# Shaping a nanobody against the toxin RelE

A tryptophan, the only one in its chain, sits on a strand of the target, near a phenylalanine, a tyrosine and several acidic side chains carried on helices. This is the site a nanobody addresses on the addiction module toxin RelE, from unclassified Elusimicrobiota. All structures and effects described here come from computation, not from experiment.

Target sequence: MPAQLKYEDILIHAGHYFAAEWYFTAEGRVPAFDYYSVLSELDQDRFDDLIRYFCDAKPGTLMPKTFYRIEDPVHKIYALKPRDERFFTFTTLDAKIIVTNAYHKHSQQMTKADMECLETAARCKRDYLRRAKDGTYYEKR

Starting nanobody: DVQLQASGGGSVQAGGSLRLSCVASQNIKNFRRVGWYRQVPGSQRERVALIYMGLINYAGSVEGRFTISRDNAKNSIYLQMNNLKPEDSAVYYCRAYDDGAYWGQGTQVTVSS

Structure prediction before any mutation:
Amino acid sequence: MPAQLKYEDILIHAGHYFAAEWYFTAEGRVPAFDYYSVLSELDQDRFDDLIRYFCDAKPGTLMPKTFYRIEDPVHKIYALKPRDERFFTFTTLDAKIIVTNAYHKHSQQMTKADMECLETAARCKRDYLRRAKDGTYYEKR
Amino acid sequence: DVQLQASGGGSVQAGGSLRLSCVASQNIKNFRRVGWYRQVPGSQRERVALIYMGLINYAGSVEGRFTISRDNAKNSIYLQMNNLKPEDSAVYYCRAYDDGAYWGQGTQVTVSS
Repeated sequence: MPAQLKYEDILIHAGHYFAAEWYFTAEGRVPAFDYYSVLSELDQDRFDDLIRYFCDAKPGTLMPKTFYRIEDPVHKIYALKPRDERFFTFTTLDAKIIVTNAYHKHSQQMTKADMECLETAARCKRDYLRRAKDGTYYEKR
Repeated sequence: DVQLQASGGGSVQAGGSLRLSCVASQNIKNFRRVGWYRQVPGSQRERVALIYMGLINYAGSVEGRFTISRDNAKNSIYLQMNNLKPEDSAVYYCRAYDDGAYWGQGTQVTVSS
């Protein structure tokens, strides 16, 4: 964990069944929070509500596809969907949901730029899993 | 119901500094988001600074000049405004959010050239 970050900075919500966290790079960037921080109050409130709902629902509860949907079946990347925003996520074996990055949905079909955001989410997941396995993701430097 | 009281506004020459304070009537440690907003008459309210838990974001126009902070023991949110410019003149509002939004009353900041 970069020296400028503390765990309480990246913790979004400690729910009954899941904890939600912002993904962070080895350099200390927090891409999904950077995106979130410039959203309207309504979109921020919607995101917060979806996170709480996900983290407090019993495991196996189905969320409507309007709020939570698989976007990359190969890498198991899901999107949380506050209105027209898409926040990419993955879950972990220790009951975390990690929020990697986001994009604004302009149309029903993903553009090339939108697909690059999805590819970025997969890279973030690989980086998270590598650093978590190595014991370097959560450890203070 | 939470009440927010903003203060510290005033008149200052360009290049000067002001410190805004926002005091809550109840414990603010549970508010995940707190921020400062400003509004010029006839325009939309804009976010100036945001604290989400411990992460901070600033509007590009104020980054490097303004500092948001919170003191949970004093139930207070602060905005330190340095190197003020005439375009910073506005009514400033504090906001806190948990299950609902709470707004402070505005405090006027006027920066003369």

Residues are numbered sequentially along each chain, not by an antibody convention. Every swap is in the nanobody, and each variant is built from and compared with the working design, the best one so far.

## The edge of CDR3

What does D98N, which takes a negative charge out of CDR3, do to the starting design?

Prediction: The variant ranks about the same and is not kept. The nanobody's D98 hydrogen-bonds to the target's R52 through its backbone, whereas N98 only grazes that arginine. Neither the acid nor this bond seems to count for much here.

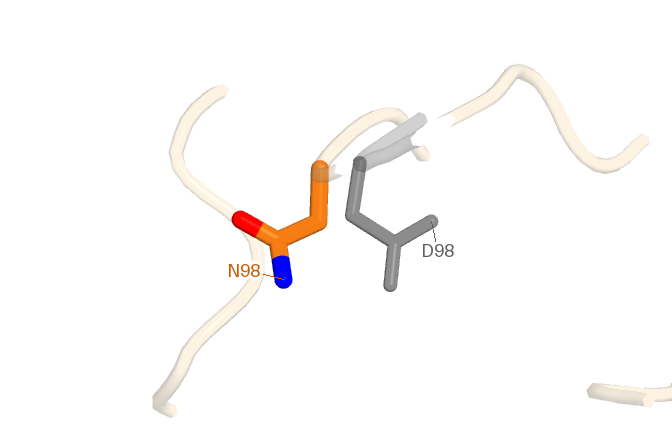
D98N has no target residue near enough to draw; in the close-ups, old side chains are gray, new ones orange and target residues blue. The close-ups each come from a single predicted structure, whose polar contacts are dashed; the text goes by what most predictions agree on, which may be fewer bonds.

## CDR2 and the aromatic patch

How does the design respond to a small polar side chain in CDR2, with L55S?

Prediction: It ranks far worse. The nanobody's L55 rests against the target's D9 and F33, and with serine there is no reliable binding pose. Serine probably leaves too little nonpolar surface to cover the phenylalanine ring. L55 stays.

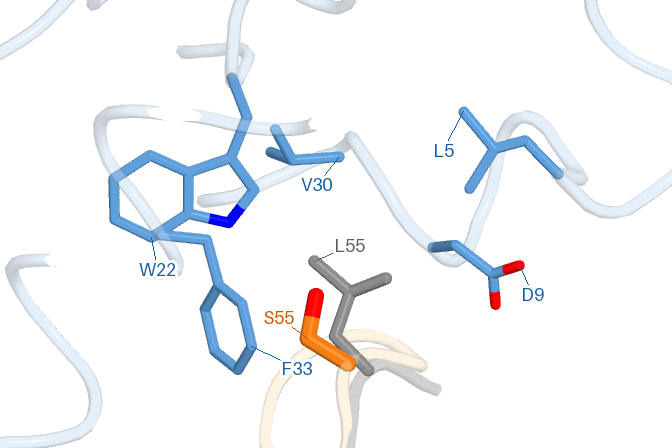
L55S, overlaid on the working design's pose, with the target's D9, W22, V30 and F33.

What happens when CDR2 loses one ring and gains another, through Y52D and I56F?

Prediction: The modelled interface deteriorates, and the pair is dropped. The nanobody's Y52 lies against the target's I12, W22, F33 and Y36, while I56 only brushes F33. The variant's placement is uncertain. An aspartate may be ill suited to these largely nonpolar neighbours, especially with the target's D48 nearby, but I56F could share the blame.

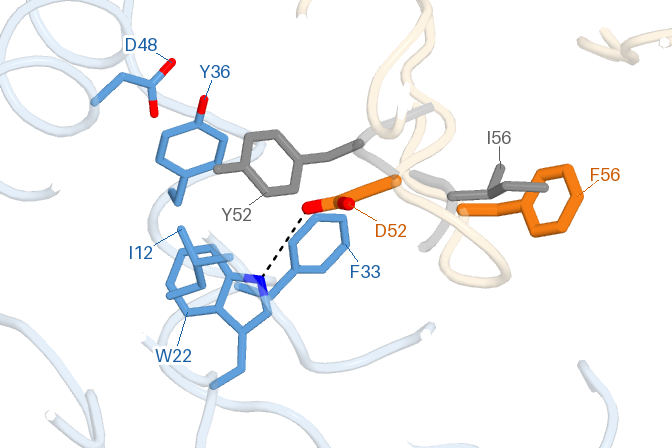
Y52D and I56F with the target's I12, W22, F33, Y36 and D48.

How do large aromatics fare in CDR1 and CDR2, with R33Y and L55W?

Prediction: This variant is a much poorer predicted binder and is set aside. The nanobody's R33 forms salt bridges with the target's D45 and D48, and both packs against and hydrogen-bonds to Y36 and Q44. Tyrosine cannot supply that charge, and tryptophan may crowd the leucine's place beside the target's F33. No dependable pose emerges, and either swap could be responsible.

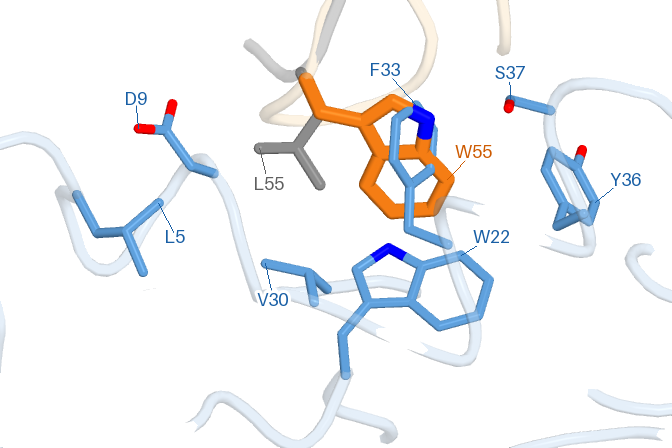
L55W, overlaid on the working design's pose, with target residues including D9, W22, F33 and Y36.

What about L55F in CDR2 together with Y97H in CDR3?

Prediction: The effect is strongly negative, so neither swap is kept. The changes touch separate areas: L55 meets the target's D9 and F33, and Y97 leans on its D45. The variant cannot be positioned with confidence. Phenylalanine preserves the greasy character of leucine but not its shape, which may matter, though the histidine's part is unknown.

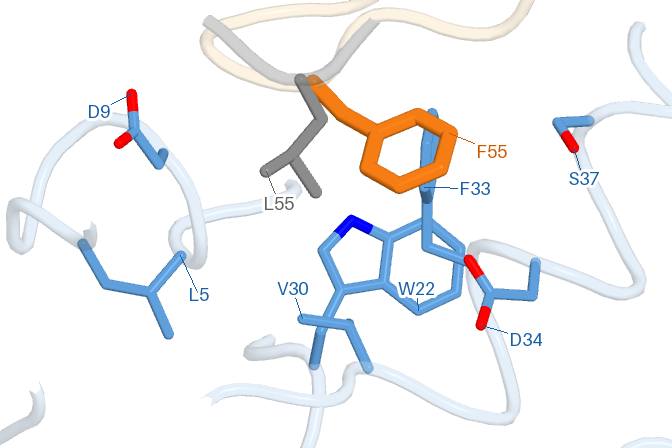
L55F, overlaid on the working design's pose, with target residues including D9, W22, V30 and F33.

Where do Y52R and L55P, both in CDR2, take the design?

Prediction: The variant ranks far worse and is discarded. Both original side chains touch the target's F33, and once they are replaced the complex has no trustworthy arrangement. Arginine brings a long, charged chain to the aromatic patch, while proline restricts the loop's backbone. Either could disturb the fit.

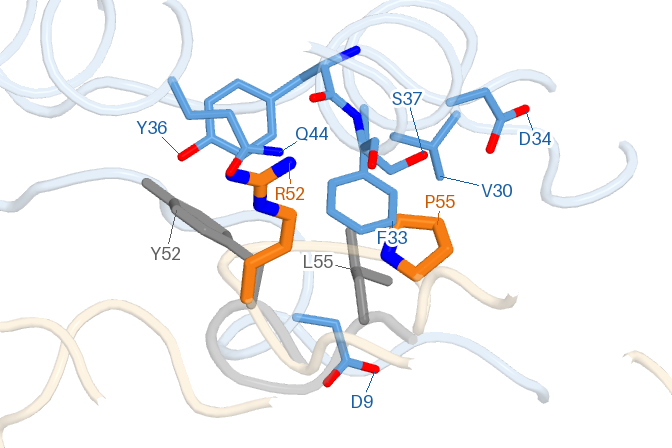
Y52R and L55P, overlaid on the working design's pose, with target residues including D9, F33, Y36 and S37.

What follows from Y52H, a smaller and more polar ring in CDR2?

Prediction: The modelled interface improves greatly, and this variant becomes the working design. Tyrosine offers only packing, against the target's I12, W22, F33 and Y36. Histidine still packs on W22 and Y36 and adds hydrogen bonds to Y36 and D48.

The neighbours adjust too. The nanobody's L50 now meets the target's F33 and its M53 meets I12, although its R32 loses a hydrogen bond to the I12 backbone. Histidine probably suits this spot because it lies at a border, where a flat ring can rest on aromatics while its nitrogens reach polar partners.

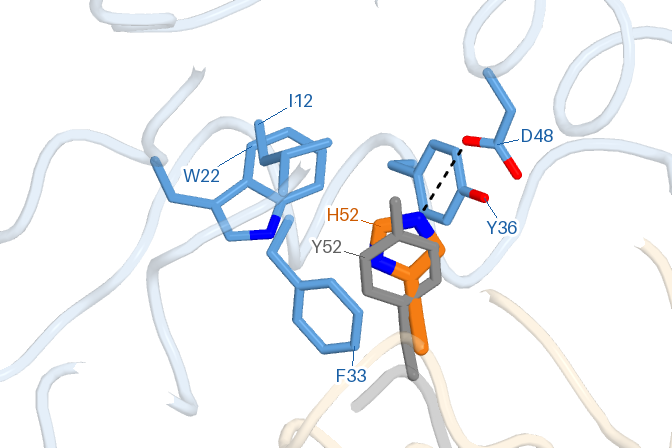
Y52H with the target's I12, W22, F33, Y36 and D48.

## CDR1 and its CDR2 neighbours

With H52 in place, what do R33A in CDR1 and G54M in CDR2 bring?

Prediction: The variant is predicted to bind far worse and is not retained. Alanine cannot reach the target's Y36, Q44, D45 and D48 as arginine does, whereas G54 has only a faint contact with the target's E8 and D9 to lose. No clear pose remains. The missing arginine is a plausible cause, but replacing glycine can also strain a loop.

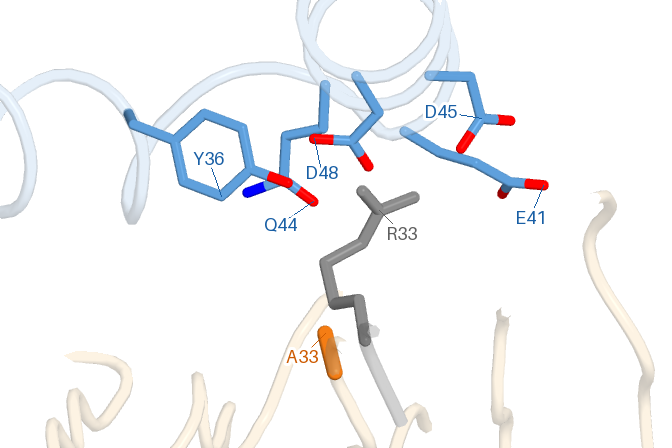
R33A with the target's Y36, E41, Q44, D45 and D48.

What does reversing a charge in CDR1 do, with R33D alone?

Prediction: The design ranks far worse, so R33 stays. A short acid replaces the long base that pairs with the target's D45 and D48, and the nanobody no longer settles into a credible pose. Attraction probably turns to repulsion, and the reach to Y36 and Q44 is presumably lost as well.

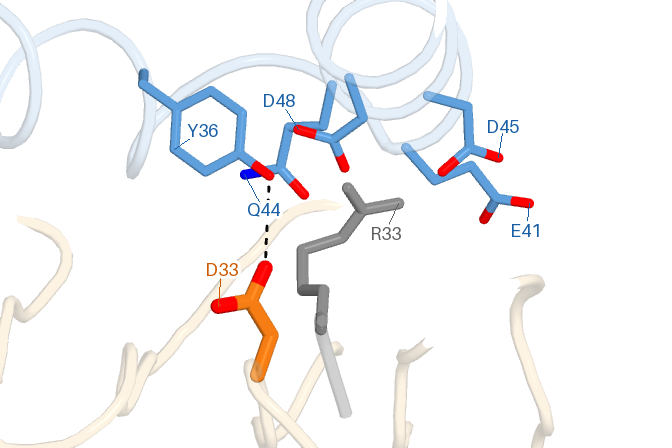
R33D with the target's Y36, E41, Q44, D45 and D48.

How do the conservative swaps R32K in CDR1 and I56L in CDR2 turn out?

Prediction: Their combined effect is negative, and they are left behind. The nanobody's R32 packs against and hydrogen-bonds to the target's H13, despite lying near the like-charged R52. Lysine merely skims the target's I12 and H13, while position 56 stays on the fringe of F33. The weakened H13 contact is the likelier explanation, though the swaps are not separated.

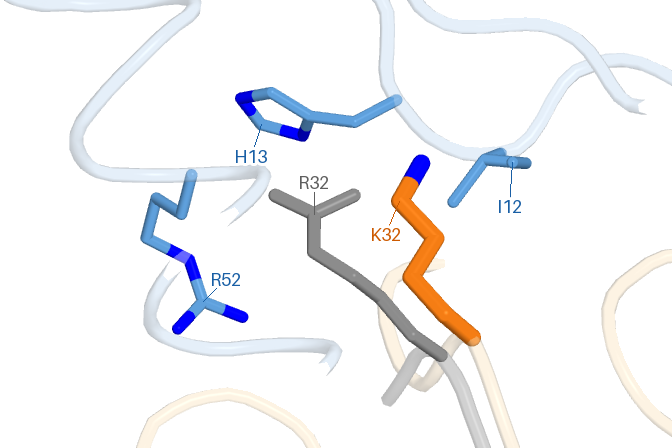
R32K with the target's I12, H13 and R52.

What comes of L55I and N57K in CDR2?

Prediction: The modelled interface deteriorates sharply, leaving the working design as it is. L55 packs on the target's D9 and F33, and N57 lies against F33 and S37, hydrogen-bonding to the latter. With both changed, the pose is in doubt. Isoleucine branches closer to the backbone than leucine, and lysine is longer than asparagine, so either may fit badly.

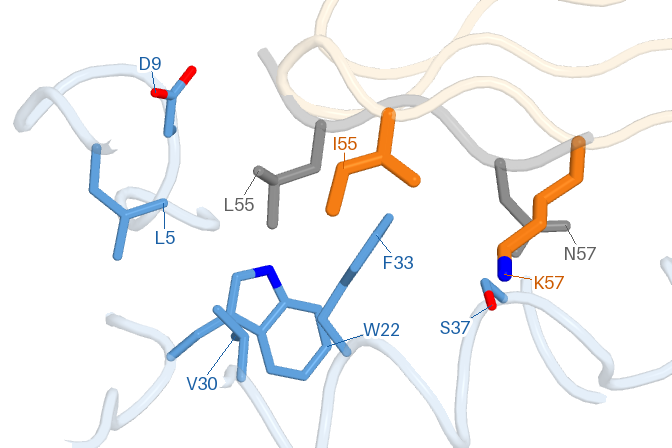
L55I and N57K with target residues including D9, W22, F33 and S37.

## CDR3, CDR2 and the helical face

What is the effect of R95S at the base of CDR3?

Prediction: The variant is a far poorer predicted binder, and R95 remains. The arginine packs on the target's E41 and forms a salt bridge with D45; serine makes no lasting contact. Elsewhere, the nanobody's W103 meets E41, and its H52 trades the target's W22 for F33. These shifts apparently cannot replace a long positive side chain facing the acids.

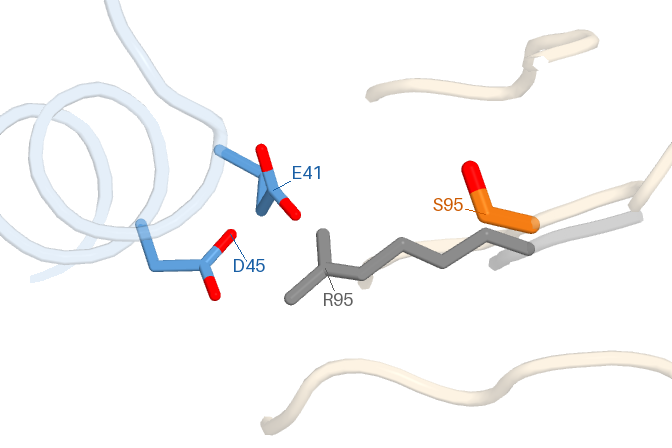
R95S with the target's E41 and D45.

How do R33Q in CDR1 and L55F in CDR2 perform together?

Prediction: They rank far worse and are not adopted. Glutamine can hydrogen-bond, but it cannot reproduce arginine's salt bridges to the target's D45 and D48. Phenylalanine again alters the shape presented to the target's D9 and F33. Without a well-defined pose, the cost cannot be divided between them.

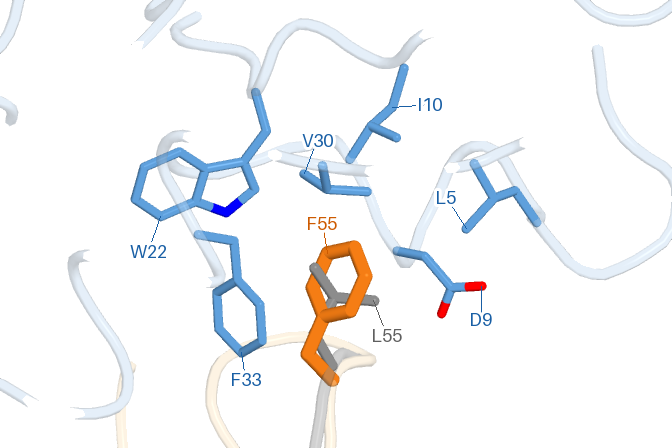
L55F with target residues including D9, W22, V30 and F33.

What happens when A101K adds a positive charge to CDR3?

Prediction: The effect is strongly negative, and alanine is retained. A101 hardly reaches the target's D45; lysine packs against it but forms no salt bridge. The nanobody's R95 gains a salt bridge with E41, and H52 gains packing on the target's F33. However, H52 loses its hydrogen bonds to Y36 and D48, and M53 leaves the target's I12. The longer side chain seems to shift the fit at the expense of more valuable contacts.

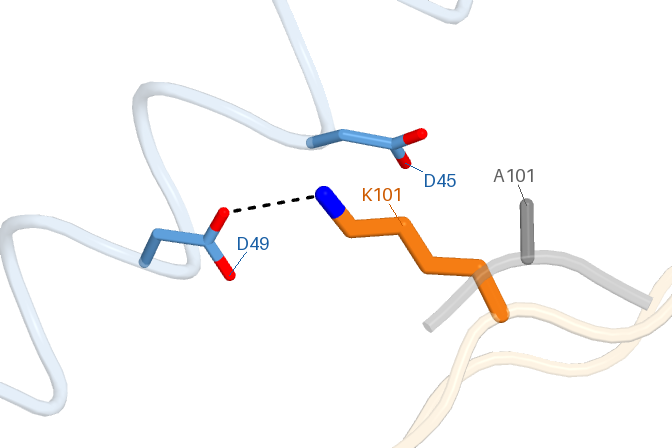
A101K with the target's D45 and D49.

What does the more flexible side chain of I56M do in CDR2?

Prediction: The ranking is essentially unchanged, so I56 stays. Methionine, like isoleucine, only brushes the target's F33. The nanobody's H52 picks up packing on F33 and its L55 on V30, without a clear benefit. Position 56 appears to be peripheral.

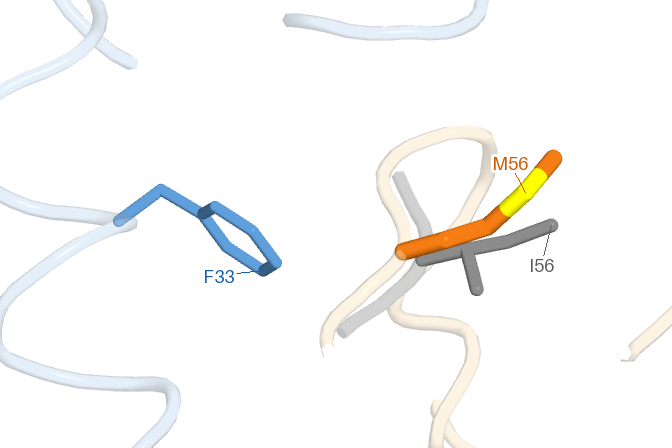
I56M with the target's F33.

How does the design fare with R33Q in CDR1 and H52L in CDR2?

Prediction: It is predicted to bind much worse, and both swaps are dropped. R33 and H52 each engage the target's Y36 and D48. Glutamine lacks the charge of the former, and leucine lacks the ring and hydrogen-bonding atoms of the latter. The pose becomes unreliable, perhaps because these shared partners lose support from both sides.

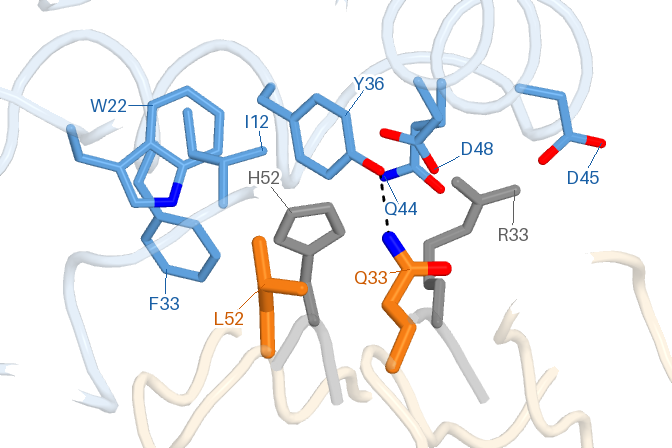
R33Q and H52L with target residues including W22, Y36, D45 and D48.

## Around the rim of the site

What results from N57S in CDR2 combined with D98N in CDR3?

Prediction: The variant ranks better and becomes the working design. Serine keeps the asparagine's hydrogen bond to the target's S37 and its packing on F33, while giving up packing on S37. N98 keeps the backbone hydrogen bond to the target's R52. Nearby, H52 gains contact with the target's F33 and L55 with W22.

A smaller residue at 57 may let CDR2 settle closer to the aromatics. D98N alone is neutral in the starting design, which points toward N57S, but the serine is never tested by itself.

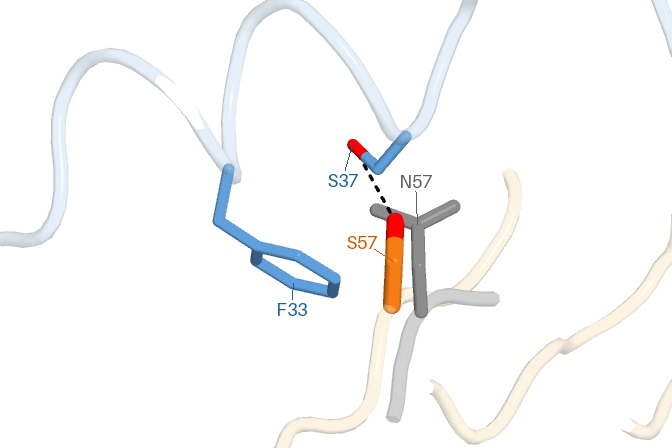
N57S with the target's F33 and S37.

What do the charge changes R32E in CDR1 and G54R in CDR2 produce?

Prediction: The modelled interface improves, and both swaps are carried forward. The nanobody's R32 sits against the target's R52, positive beside positive. Glutamate forms a salt bridge there instead, and still hydrogen-bonds to the target's H13. R54 packs against the target's E8 and D9, which glycine scarcely reaches, although it forms no salt bridge.

There are losses: the nanobody's R33 gives up its hydrogen bond to Q44, and its framework Y37 and R47 lose a hydrogen bond and a salt bridge, respectively, to E41. Better charge matching plausibly outweighs these, but neither swap can take the credit alone.

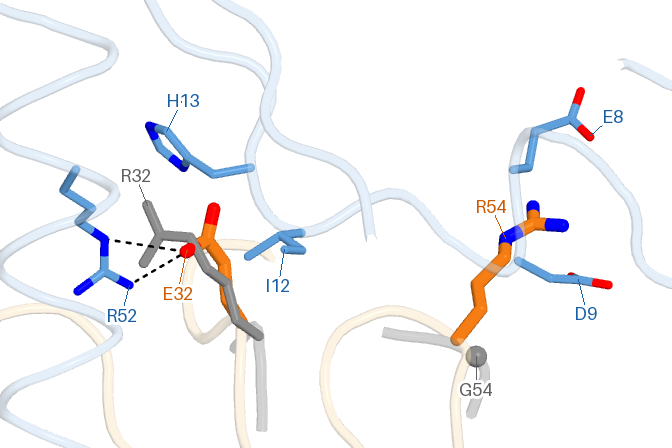
R32E and G54R with the target's E8, D9, I12, H13 and R52.

## What this target wants

The best design overall carries R32E, Y52H, G54R, N57S and D98N. It ranks far better than the start, and its interface is predicted with confidence.

Final nanobody: DVQLQASGGGSVQAGGSLRLSCVASQNIKNFERVGWYRQVPGSQRERVALIHMRLISYAGSVEGRFTISRDNAKNSIYLQMNNLKPEDSAVYYCRAYNDGAYWGQGTQVTVSS

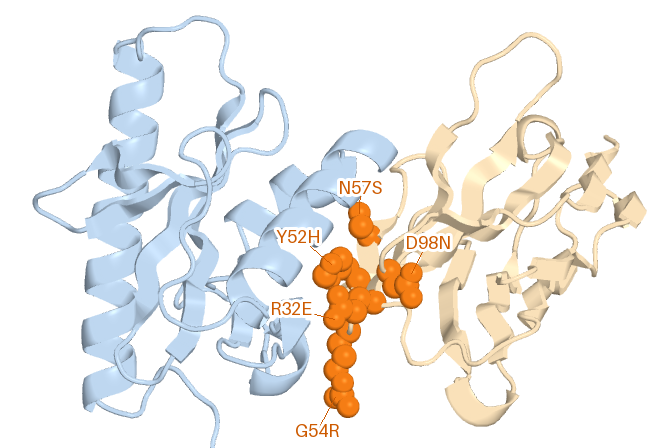
The whole final complex, with the target pale blue, the nanobody pale orange and the side chains that differ from the start as orange spheres.

On the acidic helical face, the predictions favor long, positive side chains at nanobody positions 33 and 95: R33 for the target's D45 and D48, and R95 for its E41 and D45. At the aromatic patch, they favor leucine at 55, against the target's W22 and F33, and histidine at 52, which combines packing with hydrogen bonds to Y36 and D48.

Around the rim, with less certainty because the swaps come in pairs, they favor an acid at 32 facing the target's R52, arginine at 54 beside its E8 and D9, and a small hydrogen-bonding residue at 57 for its S37. Positions 56 and 98 each tolerate a conservative swap.

The predictions argue against replacing the nanobody's R33, R95 or L55, since every variant that does so ranks far worse, though many carry a second swap. They also disfavor lysine at 101: a positive charge near this target's acids seems to help only when it leaves the rest of the fit intact.